Scientist: The site on this bacterial DUF1850 domain-containing protein mixes exposed strand edges, aromatic side chains and charged groups. How can a minibinder cover the greasy surfaces while satisfying the polar ones?

The target is: MKEFRFRPPARFWRPELFILWAILFLSTSGLSAASSDFGPRLVVSNFSTAEVITSLKVKIGDRFTIRYIHSVDKTPIFEEFRLDRDQGLVLEKTWFTMFGAGLGHWSGHGDLTQDADWITINNIEKPLGSFILRIGALNVGHTIIYHDQKINLSRLAPGVRALVEFKLW

The starting binder is: QLITTVQVDFSDEGVRVRIIFRDDDGNKLDIPLYFGQPFFQNDGEVSFNVNFGDYNLRVTIYSKDEDFYVRVEEI

Modelled complex:
Amino acid sequence: MKEFRFRPPARFWRPELFILWAILFLSTSGLSAASSDFGPRLVVSNFSTAEVITSLKVKIGDRFTIRYIHSVDKTPIFEEFRLDRDQGLVLEKTWFTMFGAGLGHWSGHGDLTQDADWITINNIEKPLGSFILRIGALNVGHTIIYHDQKINLSRLAPGVRALVEFKLW
Amino acid sequence: QLITTVQVDFSDEGVRVRIIFRDDDGNKLDIPLYFGQPFFQNDGEVSFNVNFGDYNLRVTIYSKDEDFYVRVEEI
């Protein structure tokens, strides 16, 4: 067994983000009666102001994808989320290309697979509830994909710290 | 002999993980992985199996106490 440890920048673990999020969540829960008018929705809002950036009608149990471009490697990255009644947003799958061509002489097994130039991590099953997304600039291009809808968050609110949440009603 | 190298780069978009396996016969497996911002906002892990020559490996990627970990185990 080998284990490798890495220290991320402080912005990944900022306590003020969790404290502010918890306060806003509790306040929203106290006012939640107004938010139930449309049935299940995927809502992206400015984390600091609570201003809604975009809102989509969704179905419980559906999936959506966030696509973005890695700013250094210029490769498209996809993350797929499930809209769960009990757990909120659940990260299920991610896929991306390696720096061009595929992984050479390797075939993926189980939850990590390769098909042509694409590497996929399947069955992640990571419950998030909701999450904060720092929306990238246009070259990063954070885009929600849900059925036929594509919503370019980086065009709507580049640089904004957004709350992404599944609201049941 | 199995030689494992792990490289991790943090950015505003998330984290890039590169896992490189090498053996004594000159074989190489280079696995790039990308995890976005949501991966780090809750406790949890992702695991997957990798076959490299005669090695059967379990890779686990997780966060704990504000640190990021990559674990590799022979199975």

Colleague: We can compare each mutant with the current lead, the best design so far. All the structures and binding outcomes here come from computation, and none is a measurement.

Scientist: Take binder replacements G14F+L33F+E73Q. G14 grazes target F12, L33 packs on target F96 and I121, and E73 on target M1. Is this predicted to be beneficial?

Colleague: No, it is predicted to be detrimental. F14 reaches target Y68 and H70, F33 trades target F96 for L112, and Q73 keeps its contact. The added rings may crowd their neighbors.

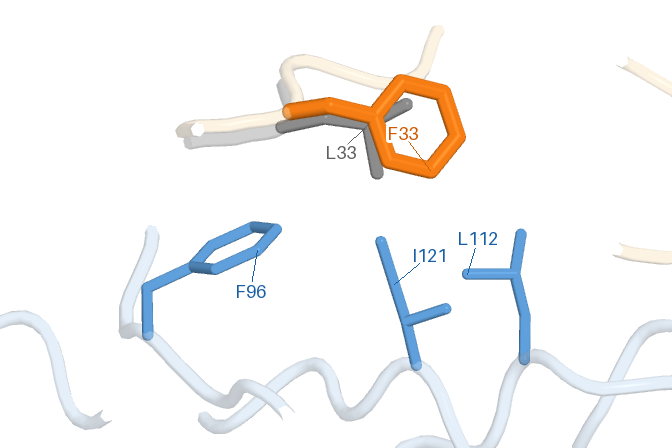
L33F beside target F96, L112 and I121, with the old side chain gray, the new one orange and target residues blue. Only one of the repeated predictions is pictured each time, with dashes for its possible hydrogen bonds; the text follows the consensus of the predictions, so the two can differ.

Scientist: Evaluate F35D+F68H. Binder F35 packs on target I121, while binder F68 lies against target F6 and pairs with its backbone.

Colleague: Predicted affinity falls sharply, and no reliable complex emerges. Polar groups probably suit these greasy contacts poorly, though either replacement could be responsible.

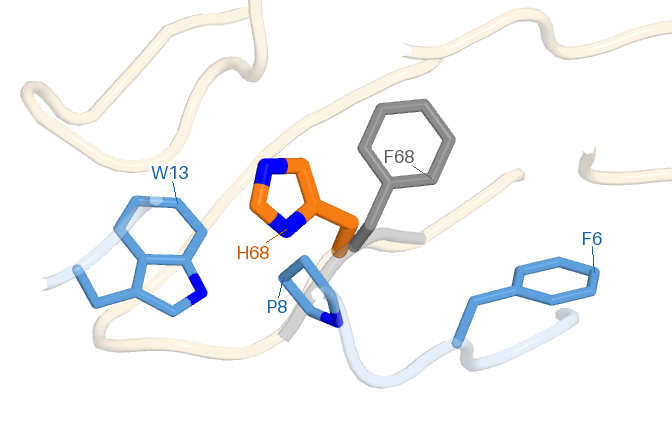
F68H, overlaid on the earlier pose, with target F6, P8 and W13.

Scientist: Would E13R+R16Q hurt the binder's grip? E13 touches target Y68 and V140 and hydrogen-bonds to target S71. R16 forms a salt bridge with target D73.

Colleague: Yes, modelled binding weakens greatly, leaving the pose uncertain. Reversing one charge and removing another plausibly disrupts this polar patch.

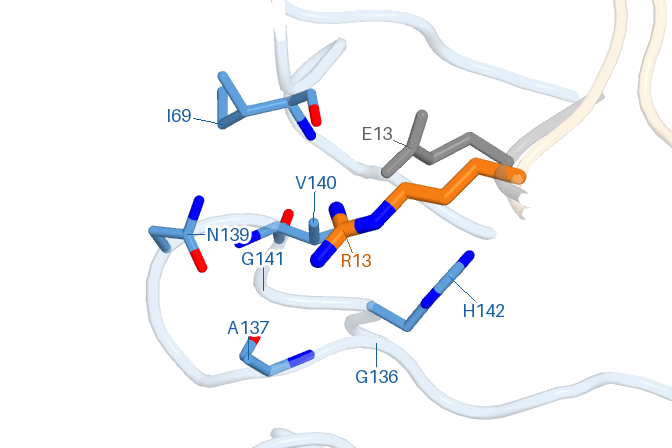
E13R, overlaid on the earlier pose, near target I69, V140 and H142.

Scientist: Can P38L be regarded as beneficial? This binder loop proline rests on target F81 and F131.

Colleague: Yes, the prediction improves, making this the current lead. L38 keeps both contacts and adds target L128. Leucine's longer reach probably fills this hydrophobic patch better.

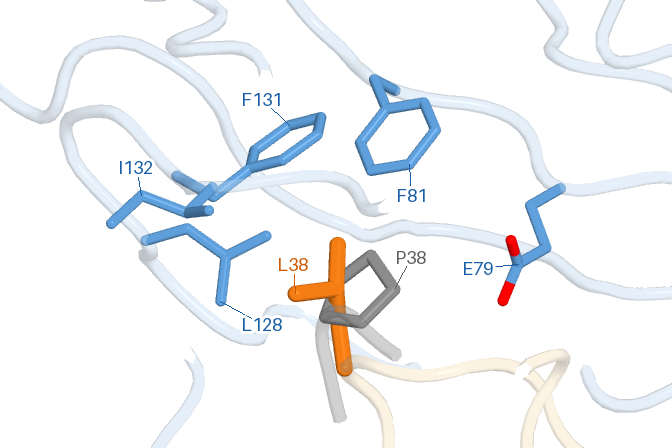
P38L among target F81, L128 and F131.

Scientist: What does Q37A do to affinity? Binder Q37 packs on target R134 and hydrogen-bonds to its backbone.

Colleague: There is no discernible predicted effect, so the lead stays. A37 touches target F12 instead, suggesting that the hydrogen bond is dispensable or compensated.

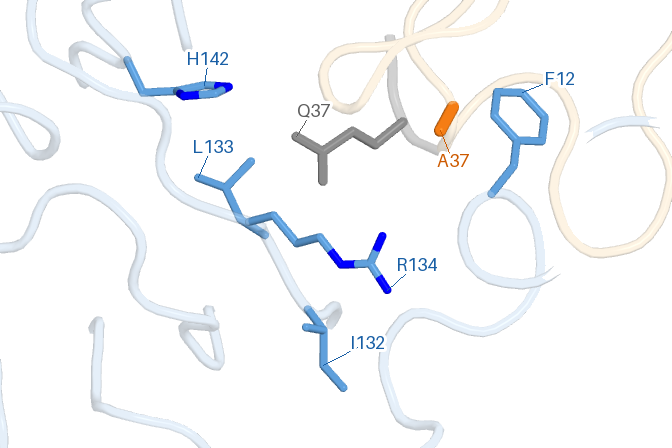
Q37A near target F12 and R134.

Scientist: Would E66D loosen the grip? Binder loop residue E66 touches target W13, makes a backbone hydrogen bond to it, and forms a salt bridge with target R14.

Colleague: No, binding is expected to hold steady. The shorter acid keeps all those interactions, and the lead is unchanged.

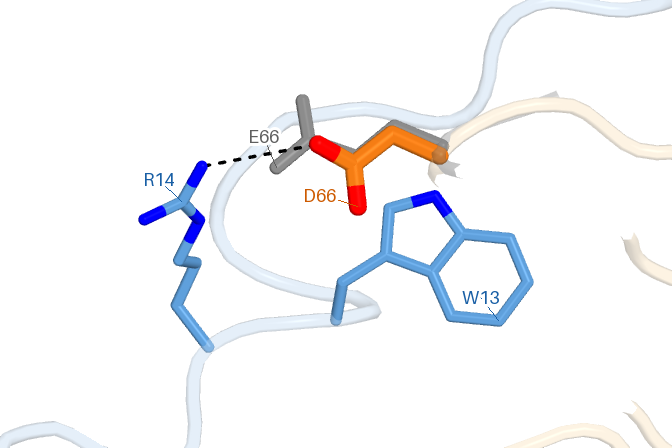
E66D beside target W13 and R14.

Scientist: Is G14A+Y34E+N42V beneficial? Binder G14 and N42 hardly meet the target. Y34 packs on target H70, D73, T75, I77 and F96, hydrogen-bonding to D73 and T75.

Colleague: No, it is predicted to be severely detrimental, with no dependable pose. I suspect losing the ring and placing an acid beside target D73, but the other replacements could also distort the binder.

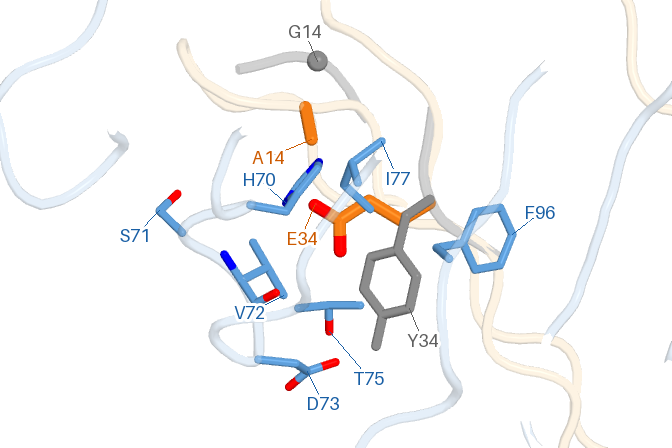
Y34E and G14A, overlaid on the earlier pose, with target H70, D73, I77 and F96.

Scientist: Evaluate P32I+E66D. Binder P32, in a strand, touches target M98, and E66 again starts against target W13 and R14.

Colleague: Computed affinity increases, and both replacements enter the current lead. I32 packs on target F99, while D66 preserves its contacts. Since E66D alone is neutral, P32I is the likely contributor, perhaps because isoleucine suits a strand better than proline.

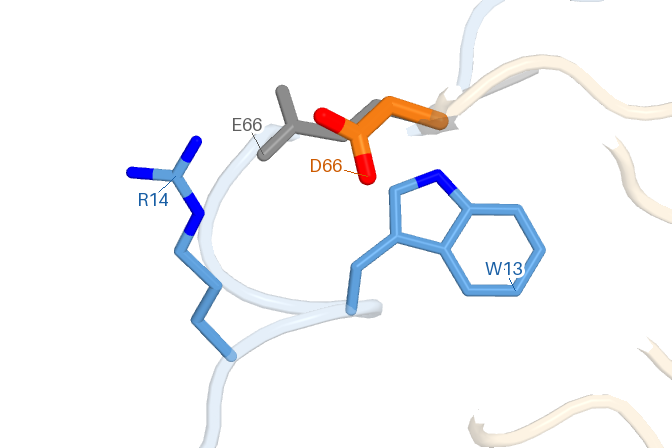
E66D with target W13 and R14.

Scientist: Would D30E+V70A hurt? Binder D30 pairs backbone to backbone with target A101, as binder V70 does with target F4.

Colleague: No, predicted binding holds, and we keep the lead. Both pairings survive, probably because they ask little of the side chains.

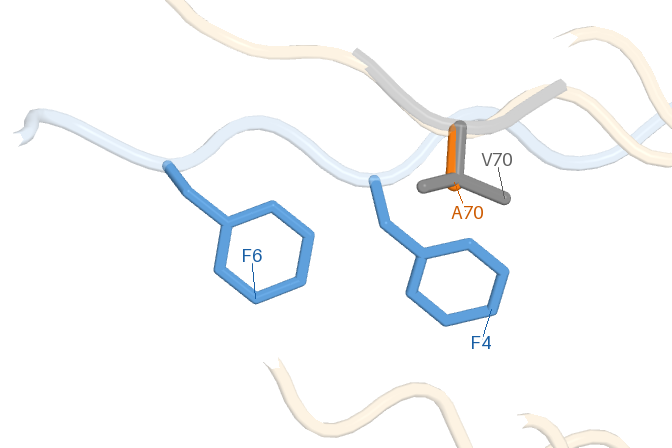
V70A beside target F4 and F6.

Scientist: Does V6A benefit engagement? Binder V6 sits in the first strand against target F4 and F6.

Colleague: No, it is inconsequential in the model and is not kept. Alanine still touches both rings, so a small side chain seems sufficient.

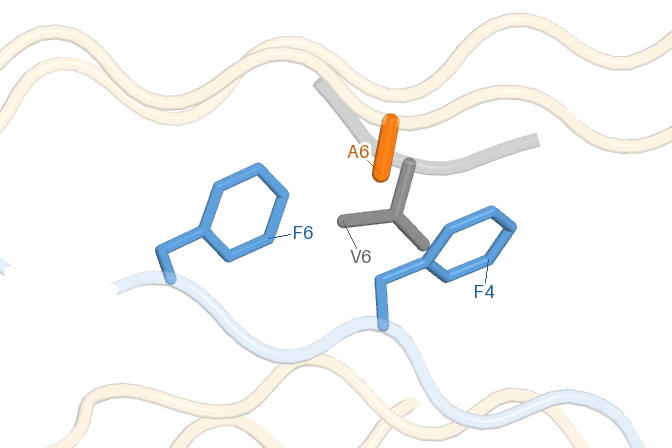
V6A against target F4 and F6.

Scientist: Assess Q37T+F48L+R58K. Binder Q37 holds target R134, F48 packs on target W106 and L112, and R58 brushes target H109.

Colleague: Predicted affinity decreases. T37 moves to target F12, L48 exchanges target L112 for L103, and K58 has no lasting contact. Binder E13 also loses its hydrogen bonds to target S71, so the cost may be spread across the interface.

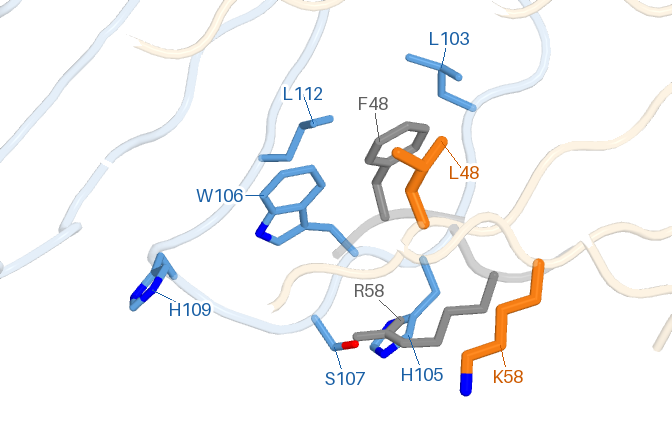
F48L and R58K near target L103, W106, H109 and L112.

Scientist: Would V6L+Y34M+V46I weaken the grip? Binder V6 touches target F4 and F6, V46 touches target L112, and Y34 spans the target patch from H70 to F96.

Colleague: Yes, weaker binding is expected. L6 keeps its partners and I46 adds target I121, but M34 retains only target H70 and D73, without the hydrogen bond. Both mutants lacking the tyrosine fare worse, which hints at its importance without isolating it.

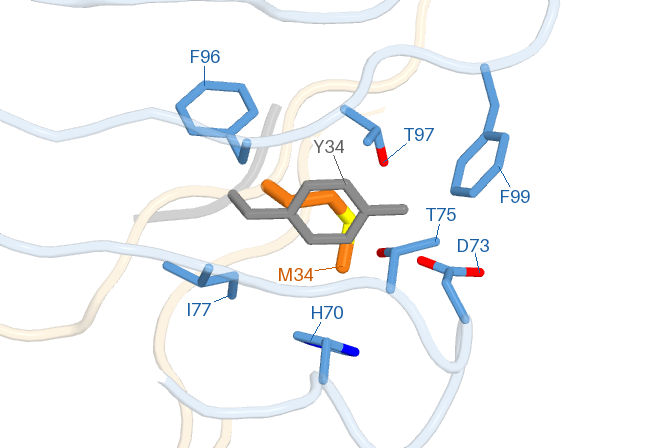
Y34M with target H70, D73, T75, I77 and F96.

Scientist: Can L33F+Y62F+E73N be considered beneficial? Binder L33 now packs on target F96 and I119, Y62 hydrogen-bonds to target E3, and E73 touches target M1.

Colleague: No, the model finds it detrimental. F33 and N73 keep those partners, while F62 lacks the hydroxyl to bond with target E3. That loss may matter, although the earlier mutant combining L33F with an amide at binder position 73 also falls behind.

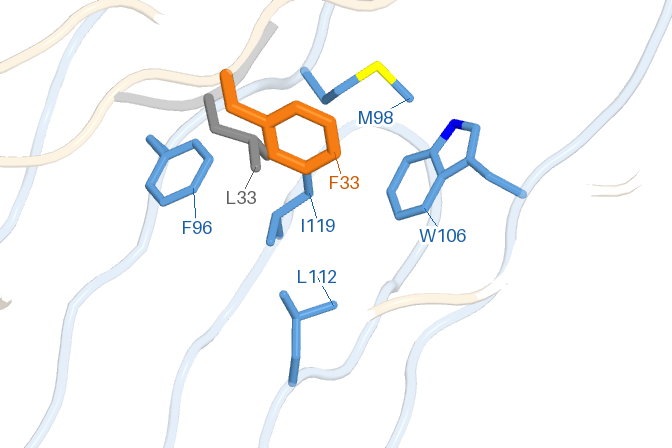
L33F near target F96 and I119.

Scientist: Evaluate L38W+Q41W. Binder L38 packs on target F81, L128 and F131, and Q41 makes a backbone hydrogen bond to target K126.

Colleague: Computed affinity is about the same, so the lead stands. W38 loses target F81 but keeps the other two, and W41 retains the bond. The loop seems to tolerate bulk without profiting from it.

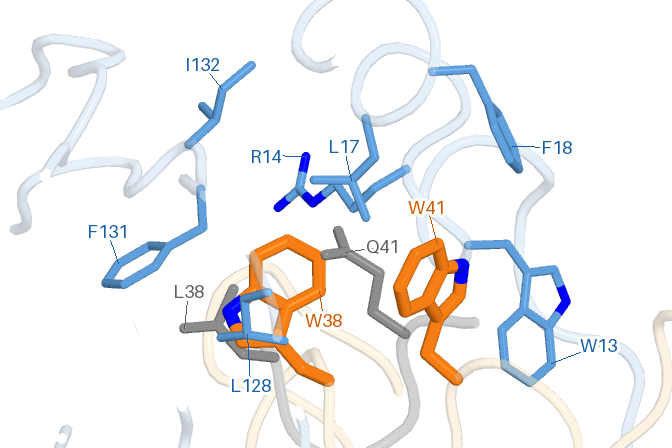
L38W and Q41W near target W13, L128 and F131.

Scientist: Would Q7E hurt? Binder Q7 has no persistent target contact.

Colleague: No, modelled binding is steady. E7 also stays clear of the target, and we leave it out.

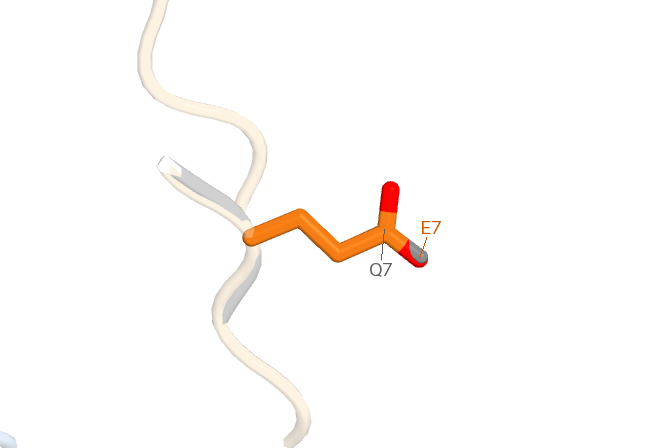
Q7E, with no target residue close enough to draw.

Scientist: Is D30S+D43N+F68L beneficial? Binder D30 pairs with the backbone of target A101, and D43 grazes target K126. F68 pairs with target F6 and packs on target F6 and W13.

Colleague: Yes, it is predicted to be, and all three join the current lead. N43 gains a backbone hydrogen bond to target K126, S30 only skims the target, and L68 keeps the pairing but loses the packing. These contacts do not clearly explain the gain or which replacement drives it.

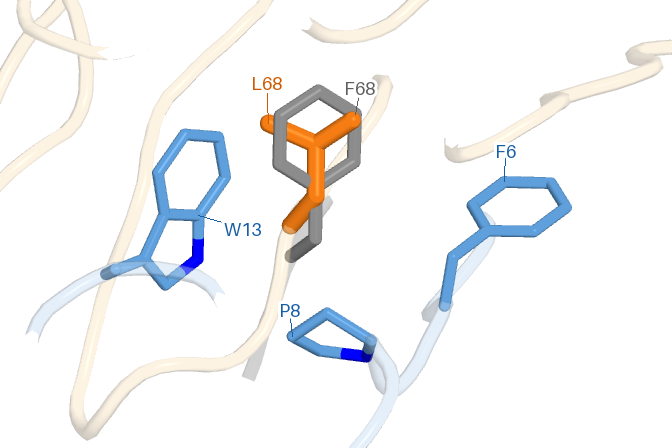
F68L beside target F6, P8 and W13.

Scientist: How does Q37K affect affinity? Binder Q37 still packs on target R134 and bonds to its backbone.

Colleague: Predicted affinity drops steeply. K37 shifts to target F12, and binder G36 loses its backbone bond to target Y68. Alanine makes similar changes harmlessly in an earlier lead, so lysine's length or its positive charge near target R134 is the likelier problem.

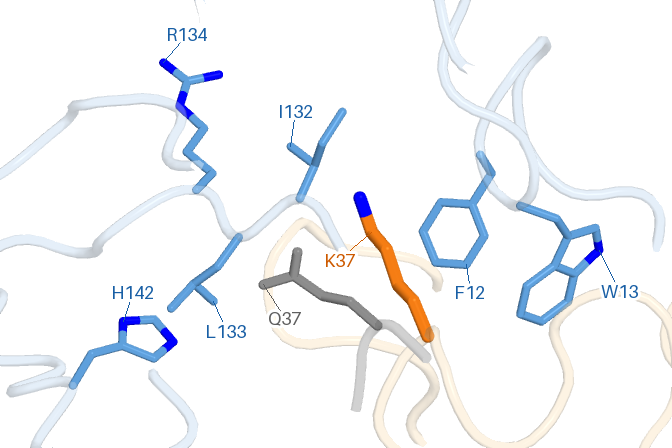
Q37K near target F12, W13 and R134.

Scientist: Which design comes out best overall?

Colleague: The one carrying D30S+P32I+P38L+D43N+E66D+F68L. It is predicted to bind far better than the start, with a confidently modelled interface.

Its sequence is: QLITTVQVDFSDEGVRVRIIFRDDDGNKLSIILYFGQLFFQNNGEVSFNVNFGDYNLRVTIYSKDDDLYVRVEEI

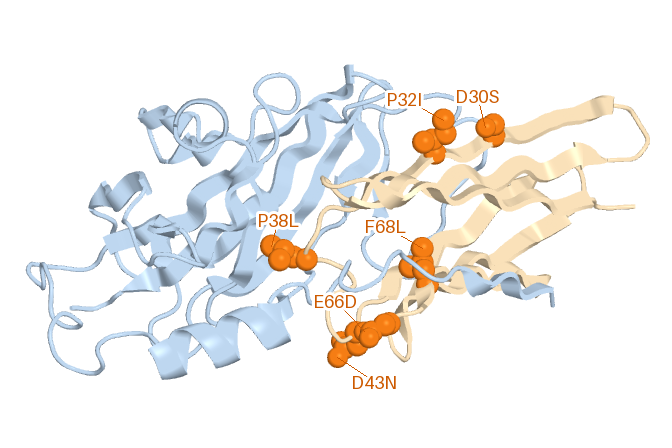
The final complex, with the target pale blue, the binder pale orange and the changed side chains as orange spheres.

Scientist: What does this target want from a binder?

Colleague: The predictions favor a strand that pairs binder positions 68, 70 and 72 with target F6, F4 and K2, with some freedom in its side chains. They favor hydrophobic packing from binder I32, L33, F35 and especially L38, which meets target F81, L128 and F131. Tyrosine at binder 34 offers both a broad ring and a hydrogen bond to target D73. Around these, the favored design keeps binder E13 at target S71, R16 at target D73, Y62 at target E3, and an acid at binder 66 facing target R14.

The clearest thing the predictions disfavor is lysine at binder 37. With less certainty, since these replacements come in groups, they argue against acids at binder 34 or 35, histidine at 68, extra rings at 14 or 33, and disturbing the charges at 13 and 16.